The target is an acetyltransferase from Cyanophyceae.

Target sequence: MTIVYPYLNQAQTTAHLKRQDLPAAIDALTQAFADYPFLQYLVPDADARQKESLIRQFCATTVNYALPYRYTYTTPESIKGVAAWIPPGEKEIHWWRFLQAGYYKMPFLLGWQGWQRLNHLMQLDQYRHQDLPEPHWYLMILGVVPEFQGQGIAKQLLQPILTQADQTERKCYLETGTQAAVKFYEKLGFRIQRQEFLGQTDIPFWTMIRNPQPL

Starting minibinder sequence: DEEILKKYFERYSKVAGKLSEVEDKGSATESDIEELDRLLEDLEKYVKENNIKDKELLAQVEFFREEIEKLKQ

Predicted structure:
């Protein structure tokens, strides 16, 4: 149930992503993550075409995986951004479903060295279990089309679940790879839990936890 | 063993690449299915001959077998 906030004239500001809109959602996320730092870790020598293919497949796999949980949100009328959540009680990625969502293509697209690095990144899920063992909301992906950034859309996309988390006294968890994202999430009540580096590089990533806010 | 894992990966990549190609075009010919079977049988043989017990690697092979069998329907 969506709580009506004082600043939202009671108008619907988000919509559930429908399966028929997956191609558009994947396109939007691919644009949002075009320069995301993990590609420099995974495939430092890849050209722009290879990087675009990899980020597109990453976004596709993530949204395909998350969509059946029914907590994937987008903007009304047209796809300007996407937020996909995994609900409390899903302690680990269901790996058969993850393969079906498109993960099986990732090793092929990455090559041997990229695949070894990806396997190292997959161990980051251990931090989630260590840092937040109780049931929680997991923000699996959030992106806004670049031309629509800076308009509060990312905050709008998160609000249905942040409200539900507050109502049900549940924590939220995420990983992010940019300082700008860290600052954005801090304004929403997330606090840094970890700051680490990917492998033996200087490419940072953060984990963040949000405690439920008073109603 | 890194050498075993690398040779597994090489075989994996051939199956994954062909399966992705078939999915992208939306249909599989008899020739596509025959090639997928050949590539997967090579991977399955490699797994058996090298006594690979890793659950994730075994599950990936089983996933390919199920997907290819669906194409035969």
């Amino acid at each position: 149930m969506t709580i009506v906030y004082p600043y939202l004239n009671q108008a619907q500001t988000t919509a559930h992503l429908k399966r028929q809109d997956l191609p558009a959602a994947i396109d939007a996320l691919t644009q949002a993550f075009a320069d995301y730092p993990f590609l420099q870790y995974l495939v430092p020598d890849a050209d722009a075409r290879q990087k675009e293919s990899l980020i597109r497949q990453f976004c596709a796999t993530t949204v395909n995986y998350a969509l059946p949980y029914r907590y994937t949100y987008t903007t009304p009328e047209s796809i300007k951004g996407v937020a996909a959540w995994i609900p409390p009680g899903e302690k680990e990625i269901h790996w058969w479903r993850f393969l079906q969502a498109g993960y099986y293509k990732m090793p092929f697209l990455l090559g041997w060295q990229g695949w070894q690095r990806l396997n190292h990144l997959m161990q980051l899920d251990q931090y989630r279990h260590q840092d937040l063992p109780e049931p929680h909301w997991y923000l699996m992906i959030l992106g806004v089309v670049p031309e629509f950034q800076g308009q509060g859309i990312a905050k709008q996309l998160l609000q249905p679940i942040l409200t539900q988390a507050d109502q049900t006294e549940r924590k939220c968890y995420l990983e992010t790879g940019t300082q700008a994202a860290v600052k954005f999430y801090e304004k929403l009540g997330f606090r840094i839990q970890r700051q680490e580096f990917l492998g033996q590089t200087d490419i940072p990533f953060w984990t963040m936890i949000r405690n439920p806010q008073p109603l | 063993d890194e050498e075993i894992l690398k040779k597994y990966f090489e075989r994996y990549s051939k199956v994954a690449g062909k399966l992705s190609e078939v999915e992208d075009k939306g249909s599989a010919t008899e020739s596509d299915i025959e090639e997928l079977d050949r590539l997967l049988e090579d991977l399955e043989k490699y797994v058996k001959e090298n006594n690979i017990k890793d659950k994730e690697l075994l599950a990936q092979v089983e996933f390919f077998r199920e997907e290819i069998e669906k194409l035969k329907q």

All structures and binding outcomes here are computed predictions, and none comes from an experiment.

Does mutating the binder's Lys6 to Asp cost us anything in binding? Yes, a great deal of predicted binding is lost. Lys6, in helix 1, lies against the target's Trp112, while Asp finds no steady partner. The binder's Glu2 also leaves Trp112, and its Glu23 stops packing against target Tyr104. New contacts from binder Gln60 to target Trp115 and from binder Glu67 to target Gln100 do not make up the difference. Lysine's long chain probably covers the tryptophan ring in a way that short Asp cannot. The starting design remains the template, the best design so far and the one we mutate next.

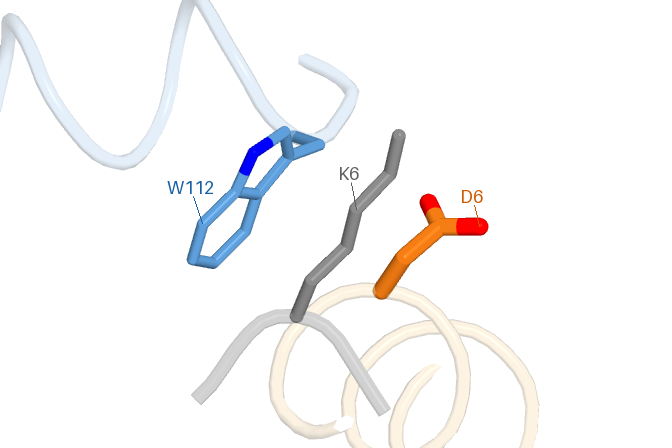
Binder Lys6 to Asp beside target Trp112, with the old side chain in gray, the new one in orange and the target in blue. These views use one predicted model apiece and draw its polar contacts as dashes; some don't hold up in repeat predictions, and the text doesn't count them.

Does Phe63 to Trp improve binding, or is it a liability? Neither; the prediction is neutral. From helix 3 of the binder, both rings rest against the target's Trp96, Leu99, Gln100 and Tyr104. This patch seems to have room for a larger aromatic but offers it no new partner, so the template keeps Phe63.

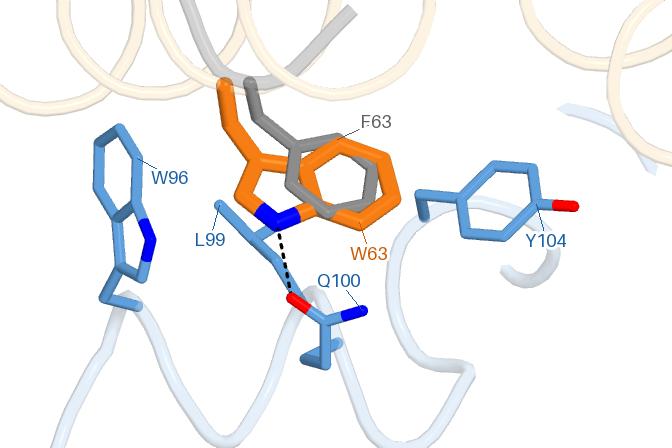
Binder Phe63 to Trp among target Trp96, Leu99, Gln100 and Tyr104.

Is Glu23 to Arg predicted to strengthen or weaken binding? It is predicted to weaken it sharply. Glu23, in the binder's helix 1, hydrogen-bonds to the target's Tyr104 and packs against it. The Arg design cannot be placed on the target with confidence, so its contacts are unknown. One possible cause is repulsion between Arg and the target's nearby Lys105. Glu23 stays.

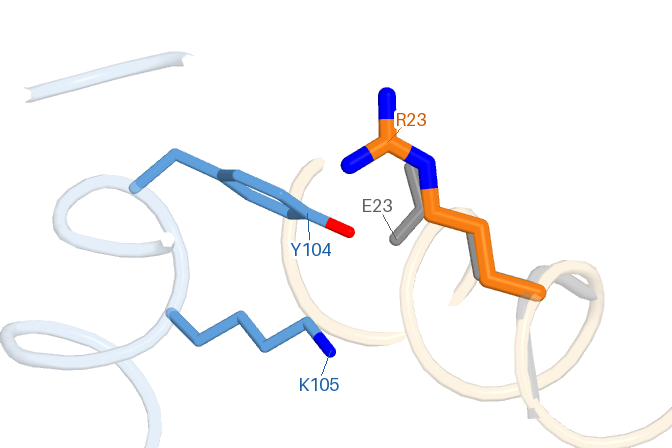
Binder Glu23 to Arg, overlaid on the template's pose, with target Tyr104 and Lys105.

What is the call on Glu23 to Asp: keep, cut, or indifferent? Indifferent; predicted binding is flat. The shorter acid gives up the hydrogen bond and packing with target Tyr104 and forms a salt bridge with target Lys105. The exchange appears roughly even, and the template is unchanged.

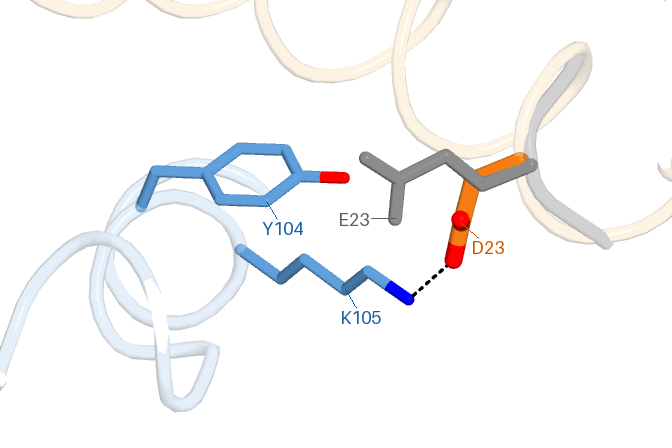
Binder Glu23 to Asp with target Tyr104 and Lys105.

Would Glu56 to Lys help or hurt the interaction? It is predicted to help. Glu56, in the binder's helix 3, has no stable contact with the target. Lys lies against the target's Trp95 and makes a backbone hydrogen bond to it. This added hold on an aromatic residue plausibly outweighs the accompanying loss of packing between binder Glu23 and target Tyr104. The Lys56 design becomes the template.

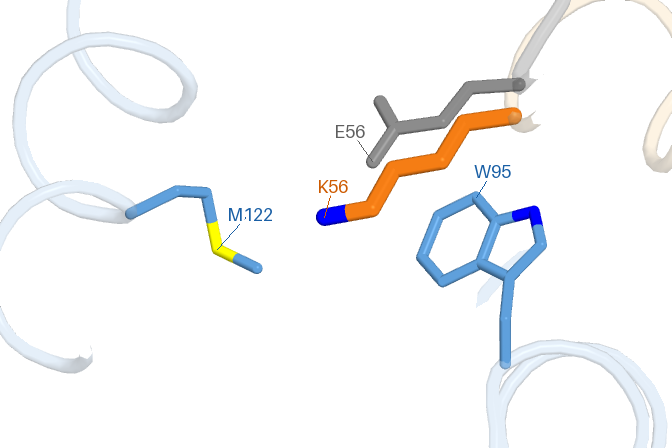
Binder Glu56 to Lys with target Trp95 and Met122.

Is Gly17 to Lys, together with Glu66 to Asp, an upgrade over the template? Yes, it is a predicted upgrade in binding. In helix 1, Gly17 only grazes the target's Phe108, whereas Lys has a side chain to lay against the ring. The binder's Ala16 and Ser20 also close in on Phe108, and Ala16 meets target Tyr104. In helix 3, Asp66 keeps the contact that Glu makes with target Trp96. The new packing suggests that the gain arises around Phe108, but this design cannot separate the two mutations. Both enter the template.

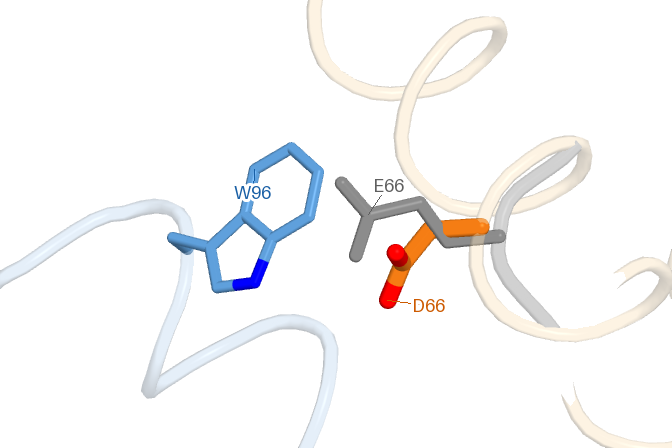
Binder Glu66 to Asp beside target Trp96.

Does Gln60 to Asn cost us any binding? No, the design gains predicted binding. Gln60, in helix 3, packs against the target's Trp95 and Leu99, and Asn replaces that packing with a hydrogen bond to Trp95. Elsewhere, binder Tyr8 reaches target Trp115, while binder Glu23 loses a salt bridge that it makes with target Lys105 in the template. The shorter amide may simply sit at a better distance for hydrogen bonding. Asn60 is carried forward.

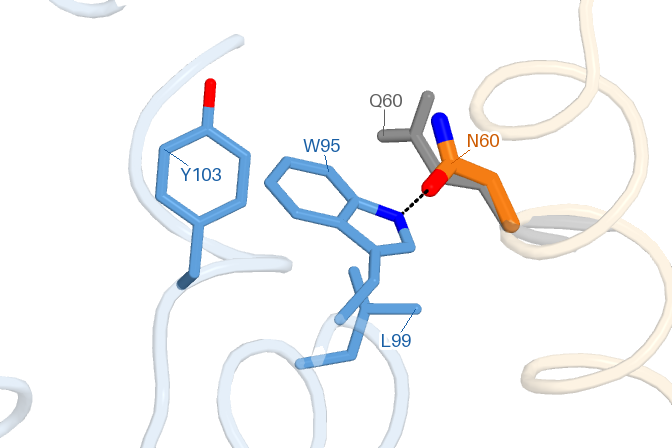
Binder Gln60 to Asn with target Trp95, Leu99 and Tyr103.

On this template, does Glu23 to Asp improve binding, or is it a liability? Neither; the computed effect is neutral again. Glu23 hydrogen-bonds to target Tyr104, while Asp now only brushes Tyr104 and Lys105. Binder Tyr8 also slips off target Trp115. Neither lost contact seems essential, and the template retains Glu23.

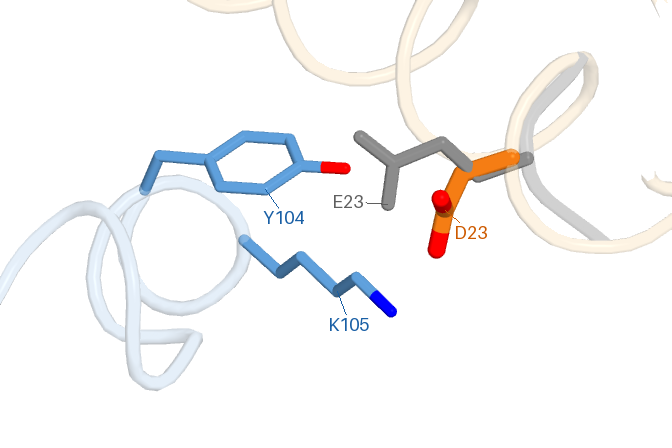
Binder Glu23 to Asp near target Tyr104 and Lys105.

Is the Phe63 to Ile design expected to bind more strongly or more weakly? It is expected to bind far more weakly. Ile still meets the target's Trp96, Leu99 and Gln100 but falls short of Tyr104. Binder Tyr8 loses target Trp115, although binder Glu23 gains a salt bridge to target Lys105 and binder Asn60 gains packing against target Leu99. Since Phe and Trp both span the patch and fare alike, position 63 appears to need the reach of an aromatic ring as well as hydrophobicity. Phe63 stays.

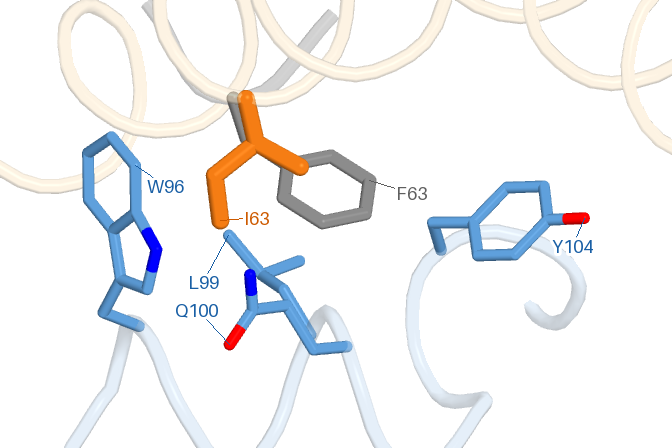
Binder Phe63 to Ile among target Trp96, Leu99, Gln100 and Tyr104.

What is the call on Glu62 to Phe plus Phe64 to Trp: keep, cut, or indifferent? Cut; modelled binding is much worse. Both positions are in the binder's helix 3. Glu62 rests against the target's Trp96, which the new Phe hardly reaches, while Trp64 keeps the contact that Phe64 makes with target Tyr104. These modest changes do not readily explain so large a drop. Neither mutation can be blamed individually, and both are left behind.

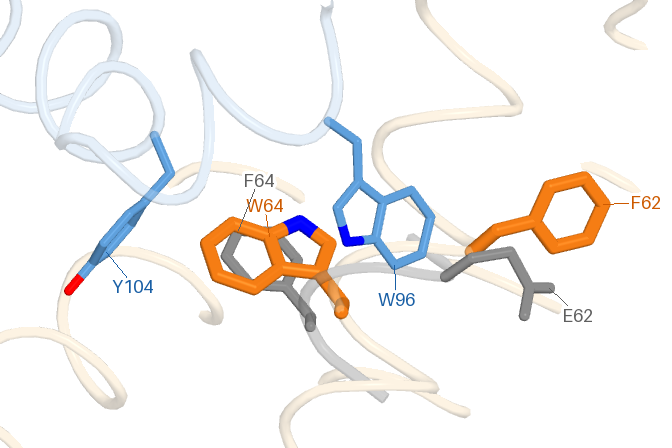
Binder Glu62 to Phe and Phe64 to Trp with target Trp96 and Tyr104.

Would Phe9 to Glu help or hurt the interaction? It is predicted to hurt. Phe9, in helix 1, nestles among the target's Pro107, Gly111, Trp112 and Trp115. Glu keeps only the two tryptophans and brings a charge to a largely nonpolar patch, which probably accounts for the loss. A new hydrogen bond from binder Glu2 to target Gln116 does not rescue the design, so Phe9 remains.

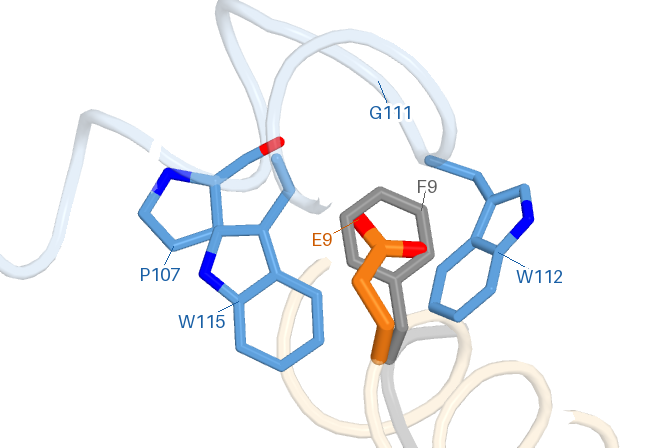
Binder Phe9 to Glu among target Pro107, Gly111, Trp112 and Trp115.

Is Glu2 to Leu an upgrade over the template? No, it is a sideways move in predicted binding. At the start of the binder's helix 1, either side chain leans on the target's Trp112. Making this contact more hydrophobic brings no evident benefit, and Leu is not adopted.

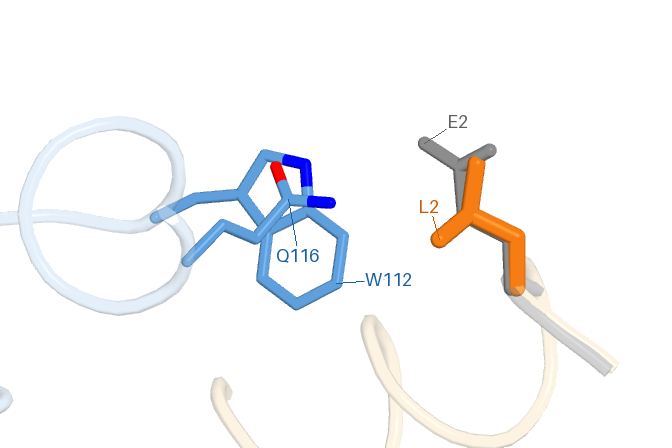
Binder Glu2 to Leu with target Trp112 and Gln116.

Does Glu2 to Thr cost us anything? There is no cost; computed binding holds. The shorter Thr makes only glancing contact with target Trp112, which suggests that the packing of Glu2 contributes little. The template stays as it is.

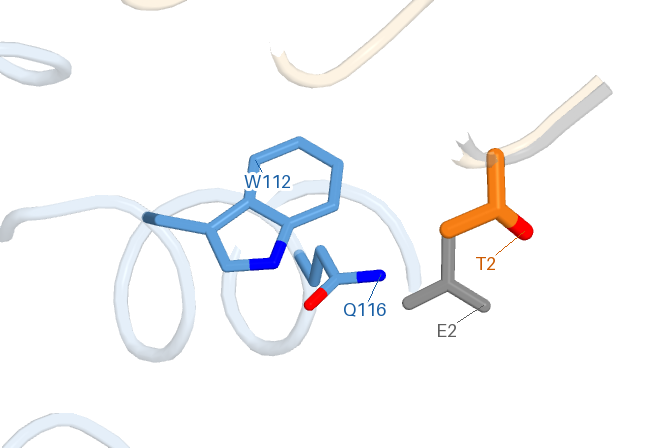
Binder Glu2 to Thr with target Trp112 and Gln116.

Does Glu2 to Gln improve binding, or is it a liability? Neither; it is predicted to be neutral. Gln trades packing against target Trp112 for a hydrogen bond to target Gln116. With acidic, nonpolar and polar residues all faring alike, position 2 looks permissive. Glu2 stays.

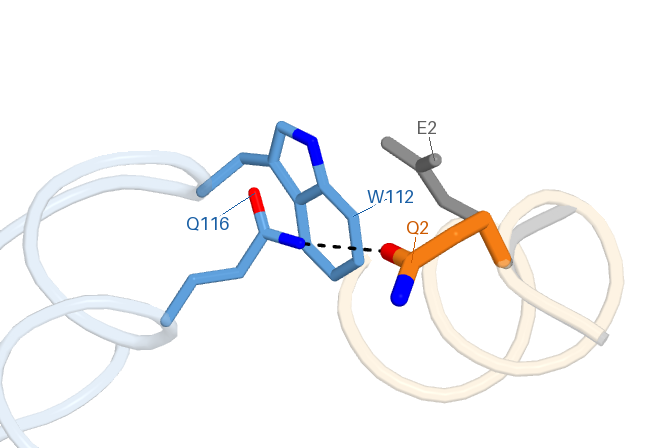
Binder Glu2 to Gln with target Trp112 and Gln116.

Is Lys70 to Glu predicted to strengthen or weaken binding? Neither; predicted binding stays about the same. Lys70, near the end of helix 3, just skims the target's Gln100, and Glu makes no lasting contact. The position is probably too peripheral for its charge to matter, and the template keeps Lys70.

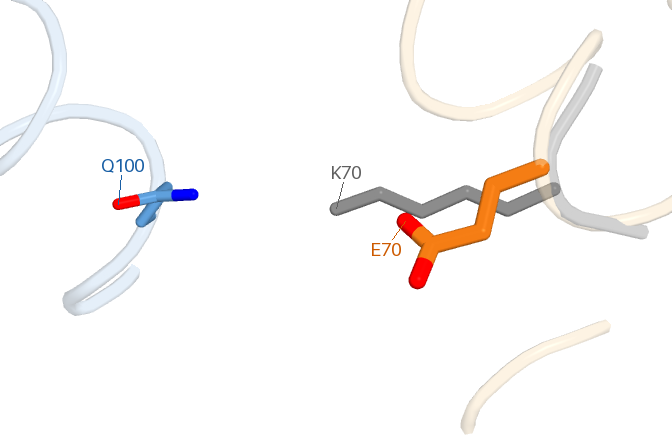
Binder Lys70 to Glu near target Gln100.

What is the call on Lys17 to Thr: keep, cut, or indifferent? Cut; predicted binding worsens. Lys17 lies against the target's Phe108, but Thr scarcely reaches it, and the binder's Ser13 loses its contact with that ring too. Gly and Thr both fall short here, so the length of Lys is the likely advantage. Lys17 stays.

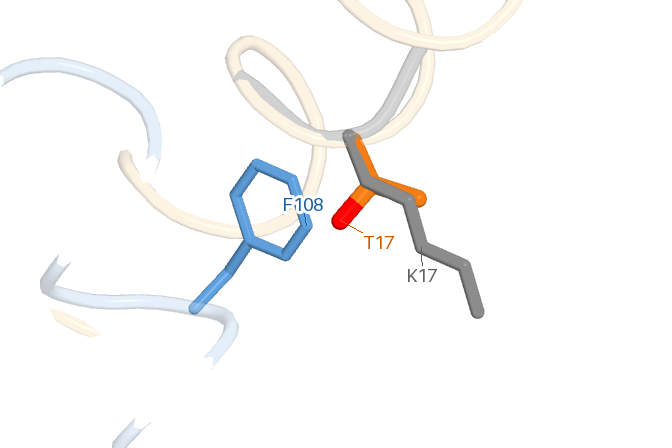
Binder Lys17 to Thr beside target Phe108.

The best design overall carries Gly17 to Lys, Glu56 to Lys, Gln60 to Asn and Glu66 to Asp. It is predicted to bind far better than the starting design, and its interface is modelled with confidence.

Final minibinder sequence: DEEILKKYFERYSKVAKKLSEVEDKGSATESDIEELDRLLEDLEKYVKENNIKDKKLLANVEFFRDEIEKLKQ

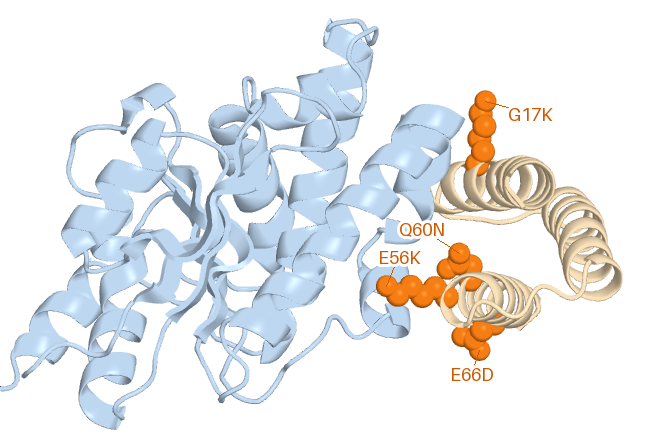
The final complex, with the target in pale blue, the binder in pale orange and the side chains that differ from the start as orange spheres.

The predictions favor a binder that covers this target's aromatic residues with rings and long side chains. On helix 1, that means Phe9 in the nonpolar patch running from target Pro107 to Trp115, Lys6 against target Trp112, and Lys17 against target Phe108. On helix 3, it means Phe or Trp at position 63 to span target Trp96 and Tyr104, with Lys56 packing against target Trp95 and the short amide of Asn60 hydrogen-bonding to it. Binder Tyr12 also contacts target Tyr104 and Pro107, though no mutation tests its value.

Binder positions 2 and 70 tolerate the substitutions tried, and position 23 accepts either acid. The predictions disfavor Asp at 6, Glu at 9, Thr at 17, Arg at 23, Ile at 63, and the pairing of Phe62 with Trp64.